# Mutations in a minibinder designed against an archaeal DUF5611 family protein

The starting design was a helical minibinder of 69 residues, modelled with its fourth helix lying along a DUF5611 family protein from Archaea. Structures were predicted, and the effect of each sequence change was deduced from the model's assessment of the interface, not from experiment.

Target sequence: MKFDIKRGHGSSLEGDGLRKLMQDILGPVKEKDDGTLVTSFGATTQFEVKMLSKTVLSVVSESDKKASPEAMGESSKKYNKFMEAATGFNSKERTKRLKKKAKDGKL

Starting binder sequence: DEDELDKIFIEQFRNPDIFIKFIAVVLELEESGFRNRIKEDGEDPDDFLFELLMEFYDELKQYIEELQQ

The two are predicted to dock like this:
């Protein structure tokens, strides 16, 4: 899914910024050949993140379909902490933007 | 009862009917149109729903708790 990055916030992710943020919040990071960063945490078996532009973050997730509720809670907590730090938007702001994308058929 | 909430939550991961209805309300979408959109995406729809589940985990958990009262 694609998420907006708050204007002016994207510079903090450039260079090693996104990698360090993922390492600090989520866990050890690997890099794919195309520059996509990959980690895992909780019920999230593969968390792929790429900065598409200064204002667009791409996030693709894969899950353990047999995960416990405890593992799901860890995934949600780390996901939301990371997403606020990475995009500059809290969950309410992200929900507002997701509503607009859904109405525009872009979700 | 935490055990019942855990079962209902895990059930949404396997059979996401309640979750899809909840998300359609939260995002102000028509439910049947949203269900069709999920089916028509070229990627794994379970992974797409997982991403939404992570985004709305706390809200969904609160909603399920309210239904259990």
């Amino acid at each position: 899914m694609k998420f907006d990055i708050k204007r002016g916030h994207g510079s903090s992710l450039e260079g090693d910024g996104l990698r360090k943020l993922m390492q600090d919040i989520l866990g050890p990071v690997k890099e794919k050949d195309d520059g996509t960063l990959v980690t895992s945490f909780g019920a999230t078996t593969q968390f792929e993140v790429k900065m598409l532009s200064k204002t667009v973050l791409s996030v693709v997730s894969e899950s353990d379909k047999k995960a416990s509720p405890e593992a799901m809670g860890e995934s949600s907590k780390k996901y939301n902490k990371f997403m606020e730090a990475a995009t500059g938007f809290n969950s309410k702001e992200r929900t507002k933007r997701l509503k607009k994308k859904a109405k525009d058929g872009k979700l | 009862d935490e055990d019942e909430l855990d079962k209902i939550f895990i059930e949404q991961f396997r059979n996401p009917d309640i979750f899809i209805k909840f998300i359609a309300v939260v995002l102000e979408l028509e439910e049947s149109g949203f269900r069709n959109r999920i089916k028509e995406d070229g990627e794994d729809p379970d992974d797409f729903l997982f991403e939404l589940l992570m985004e709305f985990y706390d809200e969904l958990k609160q909603y399920i708790e309210e239904l259990q009262q």

Binder helix 4 touched the target's strands and the helix bearing Ser76 and Tyr79. Binder helix 1 lay against target Pro69 and Met72, while helix 2 and the following loop met target Leu98 to Lys103. Each candidate was compared with the parent, the best design up to that point.

## p.Leu27Met + p.Phe50Glu + p.Glu55Gly

This candidate ranked far lower than the parent and could not be placed reliably. Binder Leu27, in helix 2, had rested on target Leu98 and Lys99. In helix 4, Phe50 had covered target Thr44, Ser61 and Ser63, and Glu55 had bonded to target Tyr79 and Arg94. Exchanging a ring for a charge, or introducing helix-weakening glycine, may have been costly.

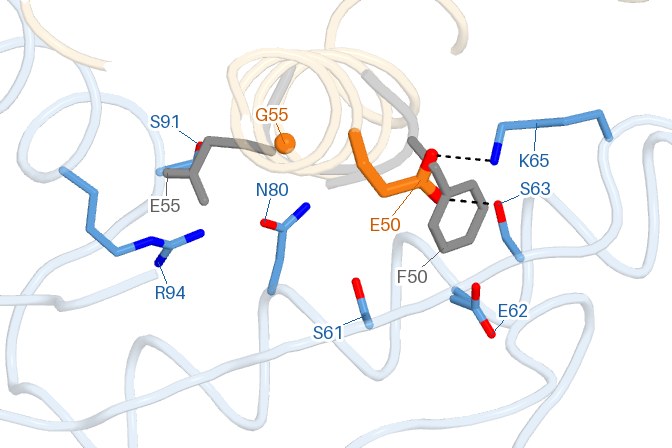
p.Phe50Glu and p.Glu55Gly near target Ser61, Ser63 and Arg94, with old side chains gray, new ones orange and target residues blue. Each close-up shows one of several predicted models, with close polar atoms joined by dashes; the text follows the consensus of the predictions, so the two can differ.

## p.Leu27Asn + p.Arg37Asn

The predicted effect was strongly negative, and the binding mode became uncertain. Asparagine offered little nonpolar surface in place of binder Leu27. It may also have been too short to replace Arg37 of helix 3, which had hydrogen-bonded to the backbone of target Leu107.

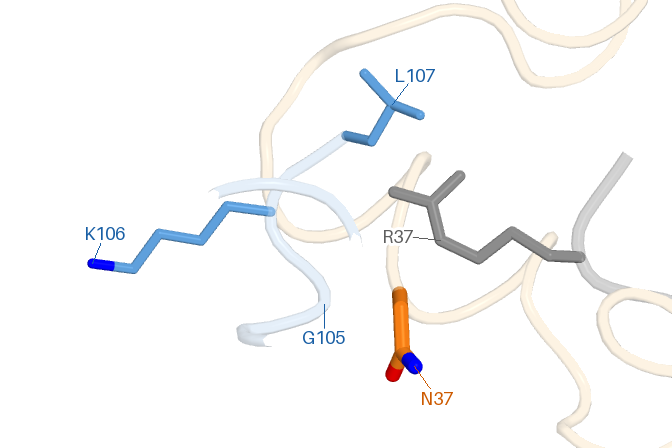
p.Arg37Asn, laid onto the parent's pose, beside target Gly105, Lys106 and Leu107.

## p.Glu28Asp + p.Asp46Tyr + p.Tyr57Asn

These mutations gave a much poorer predicted binder with no dependable placement. Binder loop residue Glu28 had formed salt bridges with target Lys99 and Lys103, which shorter aspartate might struggle to reach. In helix 4, Asp46 had only grazed target Lys65, but Tyr57 had covered target Met72, Gly73 and Ser76, a broad patch for asparagine.

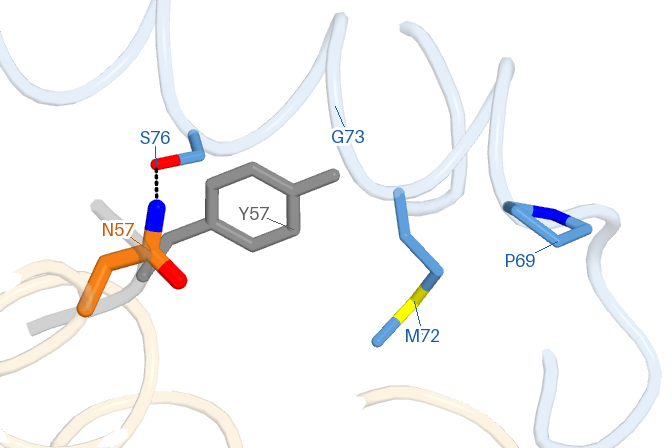
p.Tyr57Asn with target Pro69, Met72, Gly73 and Ser76.

## p.Phe13Arg + p.Arg37Phe + p.Asp46Glu

Binding was predicted to be weaker. In binder helix 1, Arg13 gained a hydrogen bond to the target Lys65 backbone but lost phenylalanine's contact with target Ser63. Binder Phe37 touched target Leu107 without arginine's hydrogen bond, and Glu46 settled against target Lys65. Packing also thinned at binder Leu27, Phe50 and Glu51, possibly outweighing the gains.

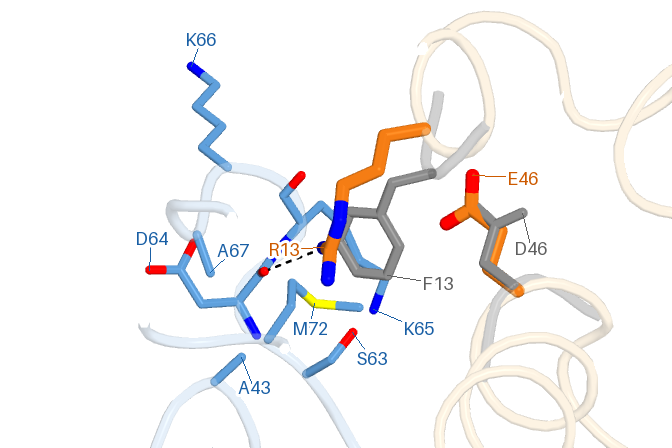
p.Phe13Arg and p.Asp46Glu near target Ser63, Lys65 and Met72.

## p.Glu28Pro + p.Phe50Met + p.Leu53Ala

The candidate ranked lower, and its position on the target was unresolved. Proline removed the charge that binder Glu28 had offered the target's lysines, and methionine replaced the flat Phe50 ring with a flexible chain. Binder Leu53, in helix 4, had made only marginal contact with target Met72.

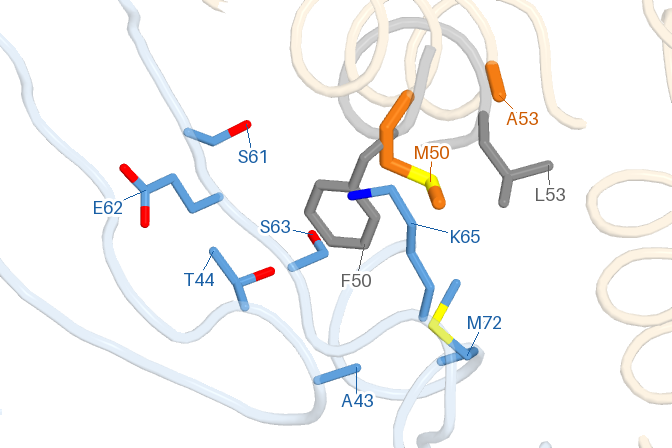
p.Phe50Met and p.Leu53Ala near target Thr44, Ser61, Ser63 and Met72.

## p.Phe9Ile + p.Asp47Trp + p.Phe56Tyr

The predicted effect was negative, with no trustworthy complex to inspect. Binder Phe9 of helix 1 had touched target Met72, and Phe56 of helix 4 had met target Thr95 and Leu98. Binder Asp47, also in helix 4, had lain against target Ser61 and Glu62 while pairing with Lys65; tryptophan may have crowded this polar site.

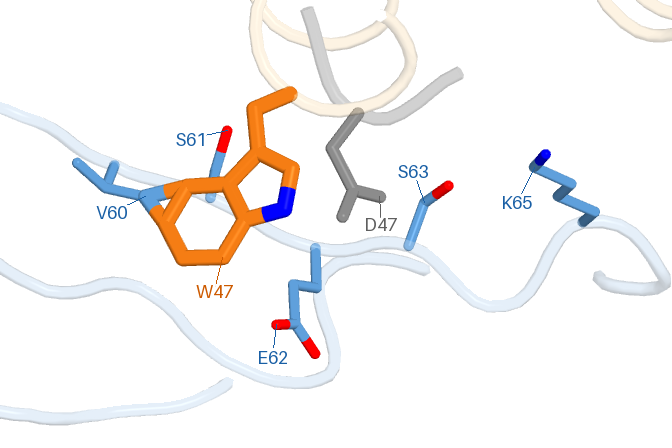
p.Asp47Trp beside target Ser61, Glu62 and Lys65.

## p.Arg14Lys + p.Leu27Gln + p.Met54Gln

This combination was predicted to bind much more weakly and lacked a credible pose. Binder Arg14, in helix 1, had scarcely reached target Lys65. The glutamines probably mattered more, putting polar amides at Leu27 and at Met54, a helix 4 residue that had nestled against target Ser75, Ser76 and Tyr79.

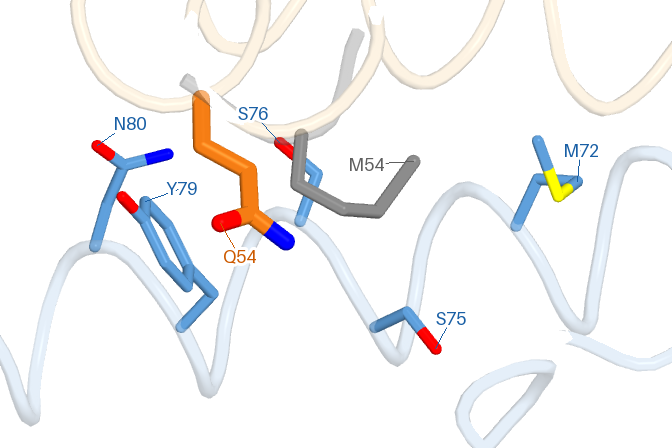
p.Met54Gln, laid onto the parent's pose, near target Ser75, Ser76 and Tyr79.

## p.Phe48Met + p.Met54Ile

Ranking fell steeply, and the model could not settle on an arrangement. Binder Phe48, in helix 4, had rested on target Met1. Both replacements were hydrophobic, suggesting that shape also mattered: isoleucine branches close to the backbone and may have fitted poorly where Met54 had been.

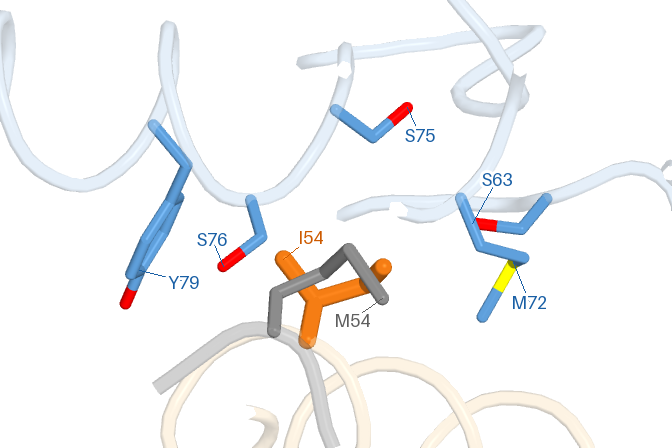
p.Met54Ile with target Met72, Ser75, Ser76 and Tyr79.

## p.Phe9Leu + p.Leu52Met + p.Met54Lys

The result was a poorer predicted binder of uncertain orientation. Binder Phe9 and Leu52 (helix 4), previously against target Met72 and Met1 respectively, remained nonpolar. Lysine at binder position 54, however, brought a charge to an uncharged site, a plausible liability.

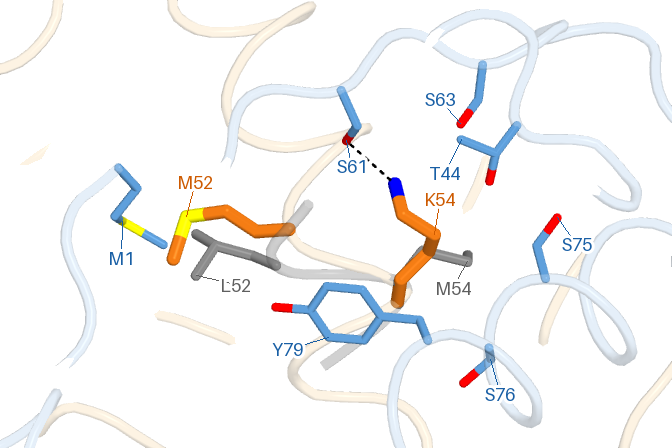
p.Met54Lys and p.Leu52Met near target Met1, Ser76 and Tyr79.

## p.Leu27Gln + p.Glu55Gln

This pair ranked far below the parent and yielded no reliable contacts. Binder Gln55 could not form glutamate's salt bridge with target Arg94. Yet every candidate lacking Leu27 had fared very poorly, so the loss of its nonpolar packing could equally have been responsible.

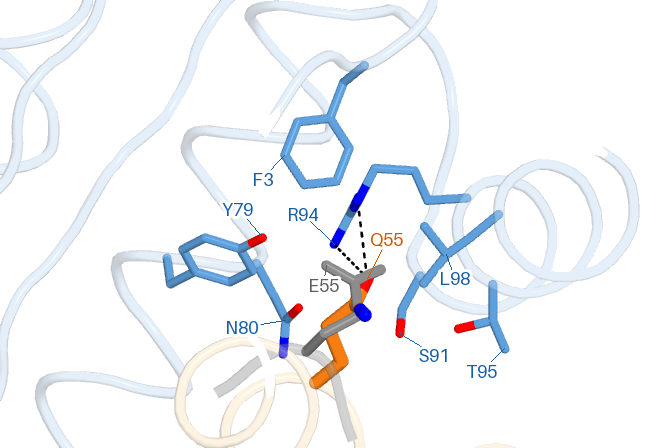
p.Glu55Gln near target Tyr79, Arg94 and Leu98.

## p.Ile10Met + p.Glu55Val

The candidate was predicted to bind more weakly. In binder helix 1, Met10 kept isoleucine's contact with target Pro69 and added Met72. Binder Val55 still touched target Tyr79 but lost the hydrogen bond to it, along with the contacts to target Arg94 and Leu98. Those losses may have dominated.

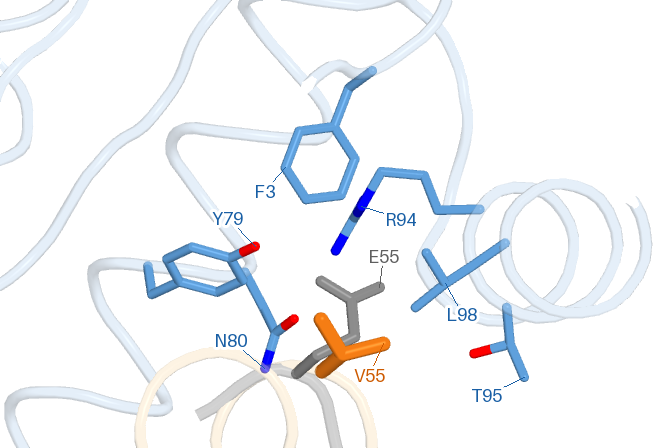
p.Glu55Val facing target Tyr79, Arg94 and Leu98.

## p.Glu28Leu + p.Leu52Val + p.Glu55Ser

A large negative effect was predicted, and the docking was unreliable. Binder Leu28 could not pair with the target's lysines, while the smaller Val52 and Ser55 presumably offered less surface to target Met1 and Leu98, respectively.

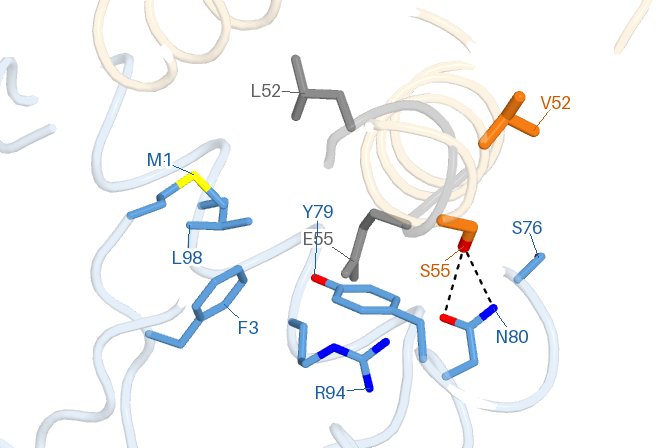
p.Glu55Ser and p.Leu52Val near target Met1, Tyr79 and Leu98.

## p.Phe50Glu + p.Glu55Ser + p.Tyr57Pro

This was a far poorer predicted binder, without a well-defined interface. Binder helix 4 lost both the Phe50 and Tyr57 rings as well as the Glu55 carboxylate, and proline may have distorted the helix itself.

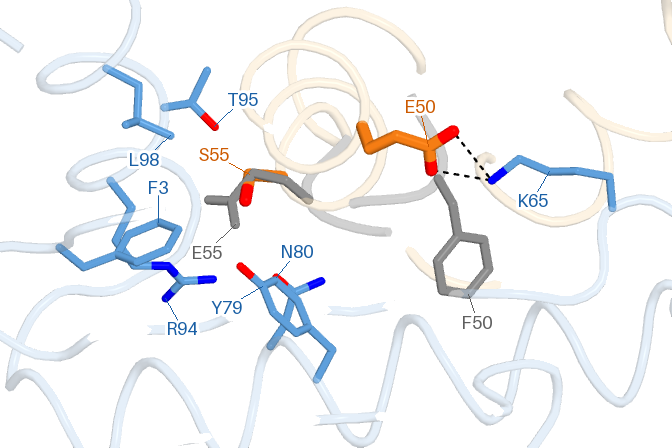
p.Phe50Glu and p.Glu55Ser with target Lys65, Tyr79 and Arg94.

## p.Asp47Asn + p.Glu51Thr

The candidate ranked higher and became the parent. Binder Asn47 stayed against target Ser61 and Glu62 without aspartate's like-charge repulsion, and binder Asp46 took over the salt bridge to target Lys65. In helix 4, Glu51 had touched target Met1 and Val59; Thr51 instead met Met1, Phe3 and Tyr79 and hydrogen-bonded to Ser61. Compact, neutral side chains appeared to suit these strands, although the two contributions could not be separated.

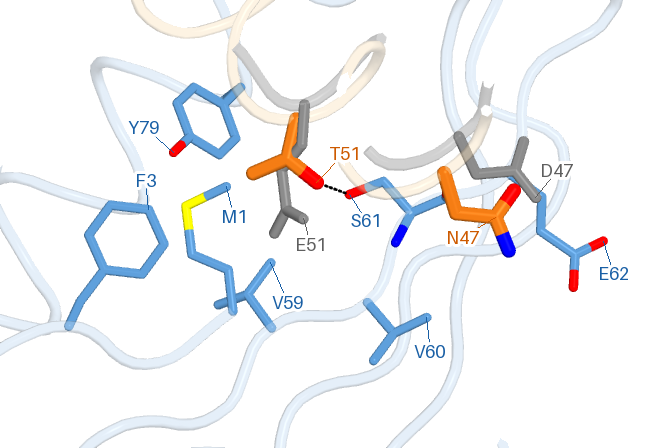
p.Glu51Thr and p.Asp47Asn against target Met1, Phe3, Ser61, Glu62 and Tyr79.

## p.Asp41Tyr + p.Phe50Tyr + p.Met54Ser

Predicted binding was much weaker than for the new parent. In binder helix 3, Tyr41 reached the target Met1 backbone, whereas aspartate had merely brushed target Leu107. Binder Tyr50 abandoned phenylalanine's site for target Lys65. Binder Ser54 hydrogen-bonded to target Ser61 and still touched Tyr79, but lost methionine's other packing, including that on target Phe41 and Phe47. The new polar bonds apparently could not compensate.

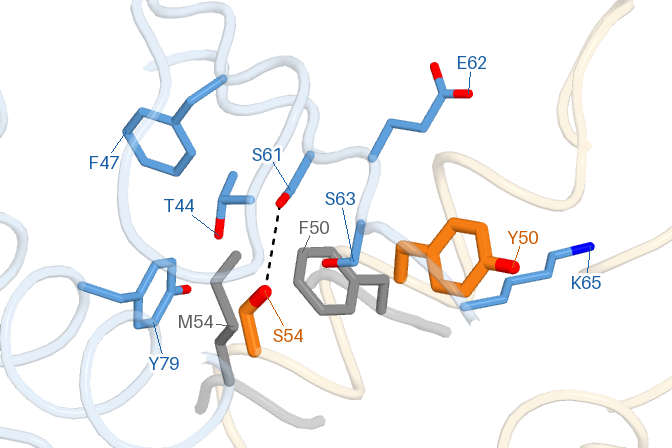
p.Met54Ser and p.Phe50Tyr near target Phe47, Ser61, Lys65 and Tyr79.

## p.Leu29Ile + p.Gly33Lys + p.Arg37Gln

The predicted effect was positive, and all three mutations were carried forward. Binder loop residue Ile29 added target Lys103 to leucine's contact with Ala102. In helix 3, Lys33 bonded to the target Lys103 backbone, where glycine had made no lasting contact. Binder Arg37 had bonded to the target Gly105 backbone in this parent; Gln37 engaged that of Ala102, Lys106 and Leu107. Its amide, both donor and acceptor, seemed well matched to exposed backbone.

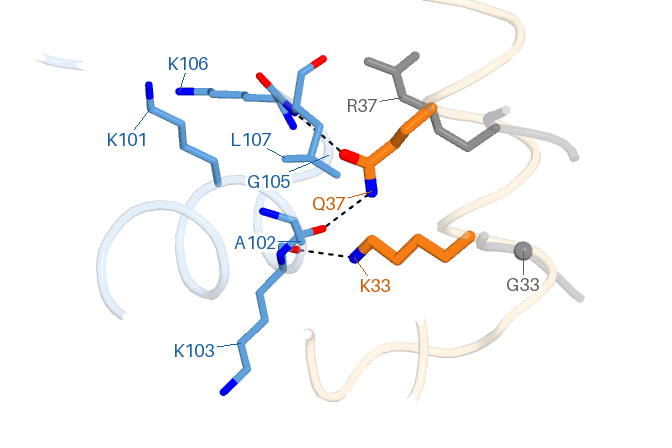
p.Arg37Gln and p.Gly33Lys beside target Ala102, Lys103, Lys106 and Leu107.

## p.Asp41Ser + p.Met54Leu + p.Glu55Thr

This set gave a better predicted binder and was retained. Binder Ser41 made no stable target contact. Binder Leu54 touched fewer residues than methionine but kept target Ser75, Ser76 and Tyr79. Binder Thr55 preserved the Tyr79 hydrogen bond and Leu98 contact on the target, so the Arg94 salt bridge was dispensable here. Threonine may have combined the hydroxyl that valine lacked with more packing surface than serine. Binder Phe56 and Glu59 also gained contacts with target Lys99.

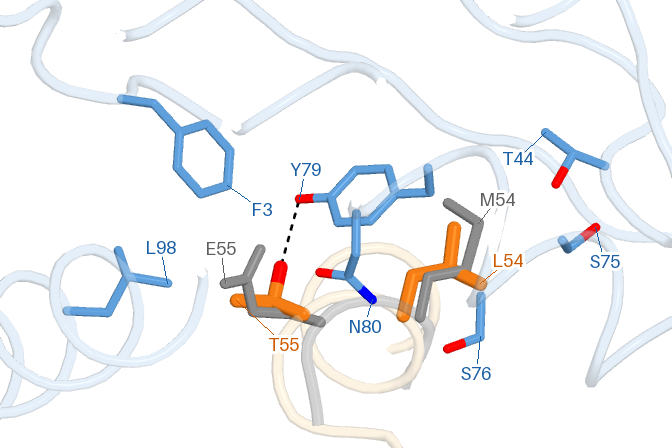
p.Met54Leu and p.Glu55Thr against target Ser75, Ser76, Tyr79 and Leu98.

## p.Lys7Val + p.Gln37Tyr + p.Asn47Gln

The candidate ranked lower. Binder Val7, in helix 1, remained as peripheral to target Pro69 as lysine had been, and Gln47 added a hydrogen bond to target Glu62. Of glutamine's target partners, however, binder Tyr37 kept only Leu107. That shrunken network, and the lost salt bridge between binder Glu28 and target Lys99, probably outweighed the gain.

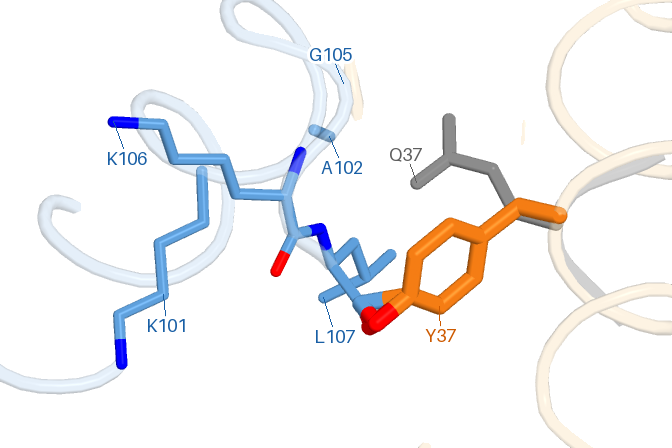
p.Gln37Tyr near target Ala102, Gly105, Lys106 and Leu107.

## p.Gln12Ala + p.Ile23Leu + p.Glu40Gln

Tighter binding was predicted, and the mutations were kept. These positions, in binder helices 1, 2 and 3 respectively, had no persistent target contact before or after. Binder Phe13 gained a contact with target Ser63 and Leu27 lost one with target Lys99, but the contacts did not explain the improvement.

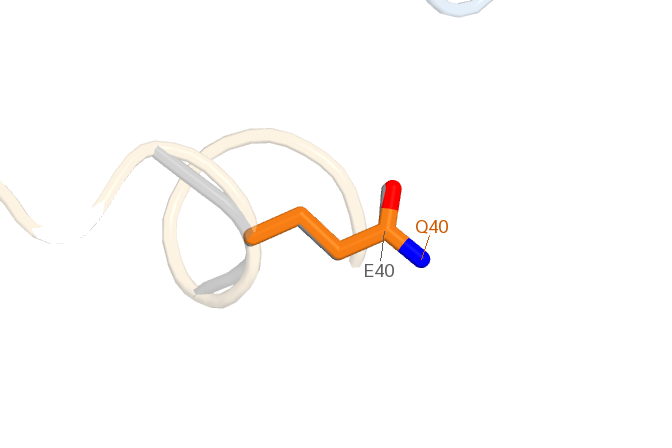
p.Glu40Gln, with no target residue near enough to be drawn.

## Resulting design and target preferences

The last candidate was the best overall, ranking far higher than the starting design with a confidently predicted interface.

Final binder sequence: DEDELDKIFIEAFRNPDIFIKFLAVVLEIEESKFRNQIKQSGEDPDNFLFTLLLTFYDELKQYIEELQQ

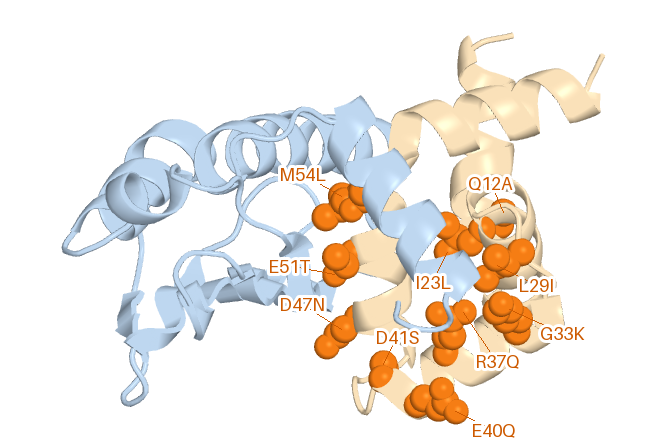
The final complex, with the target pale blue, the binder pale orange and side chains that differ from the start as orange spheres.

Because mutations always came in groups, individual preferences remained inferences. The predictions favored an interface carried by binder helix 4, with Phe50 over target Thr44, Ser61 and Ser63, leucine or methionine at 54 against target Ser75 and Tyr79, and Tyr57 over target Met72 and Gly73. Around these, they favored compact, neutral polar residues: Asn47 beside target Glu62, and Thr51 and Thr55 hydrogen-bonded to target Ser61 and Tyr79. At the target's C-terminal end, they favored nonpolar binder Leu27 and Ile29, acidic Glu28 facing target Lys99 and Lys103, and Lys33 and Gln37 bonded to target backbone.

The predictions disfavored candidates that replaced binder Leu27, Glu28, Phe50 or Tyr57, put polar or β-branched residues at 54, or placed aromatic rings at 37 or 47.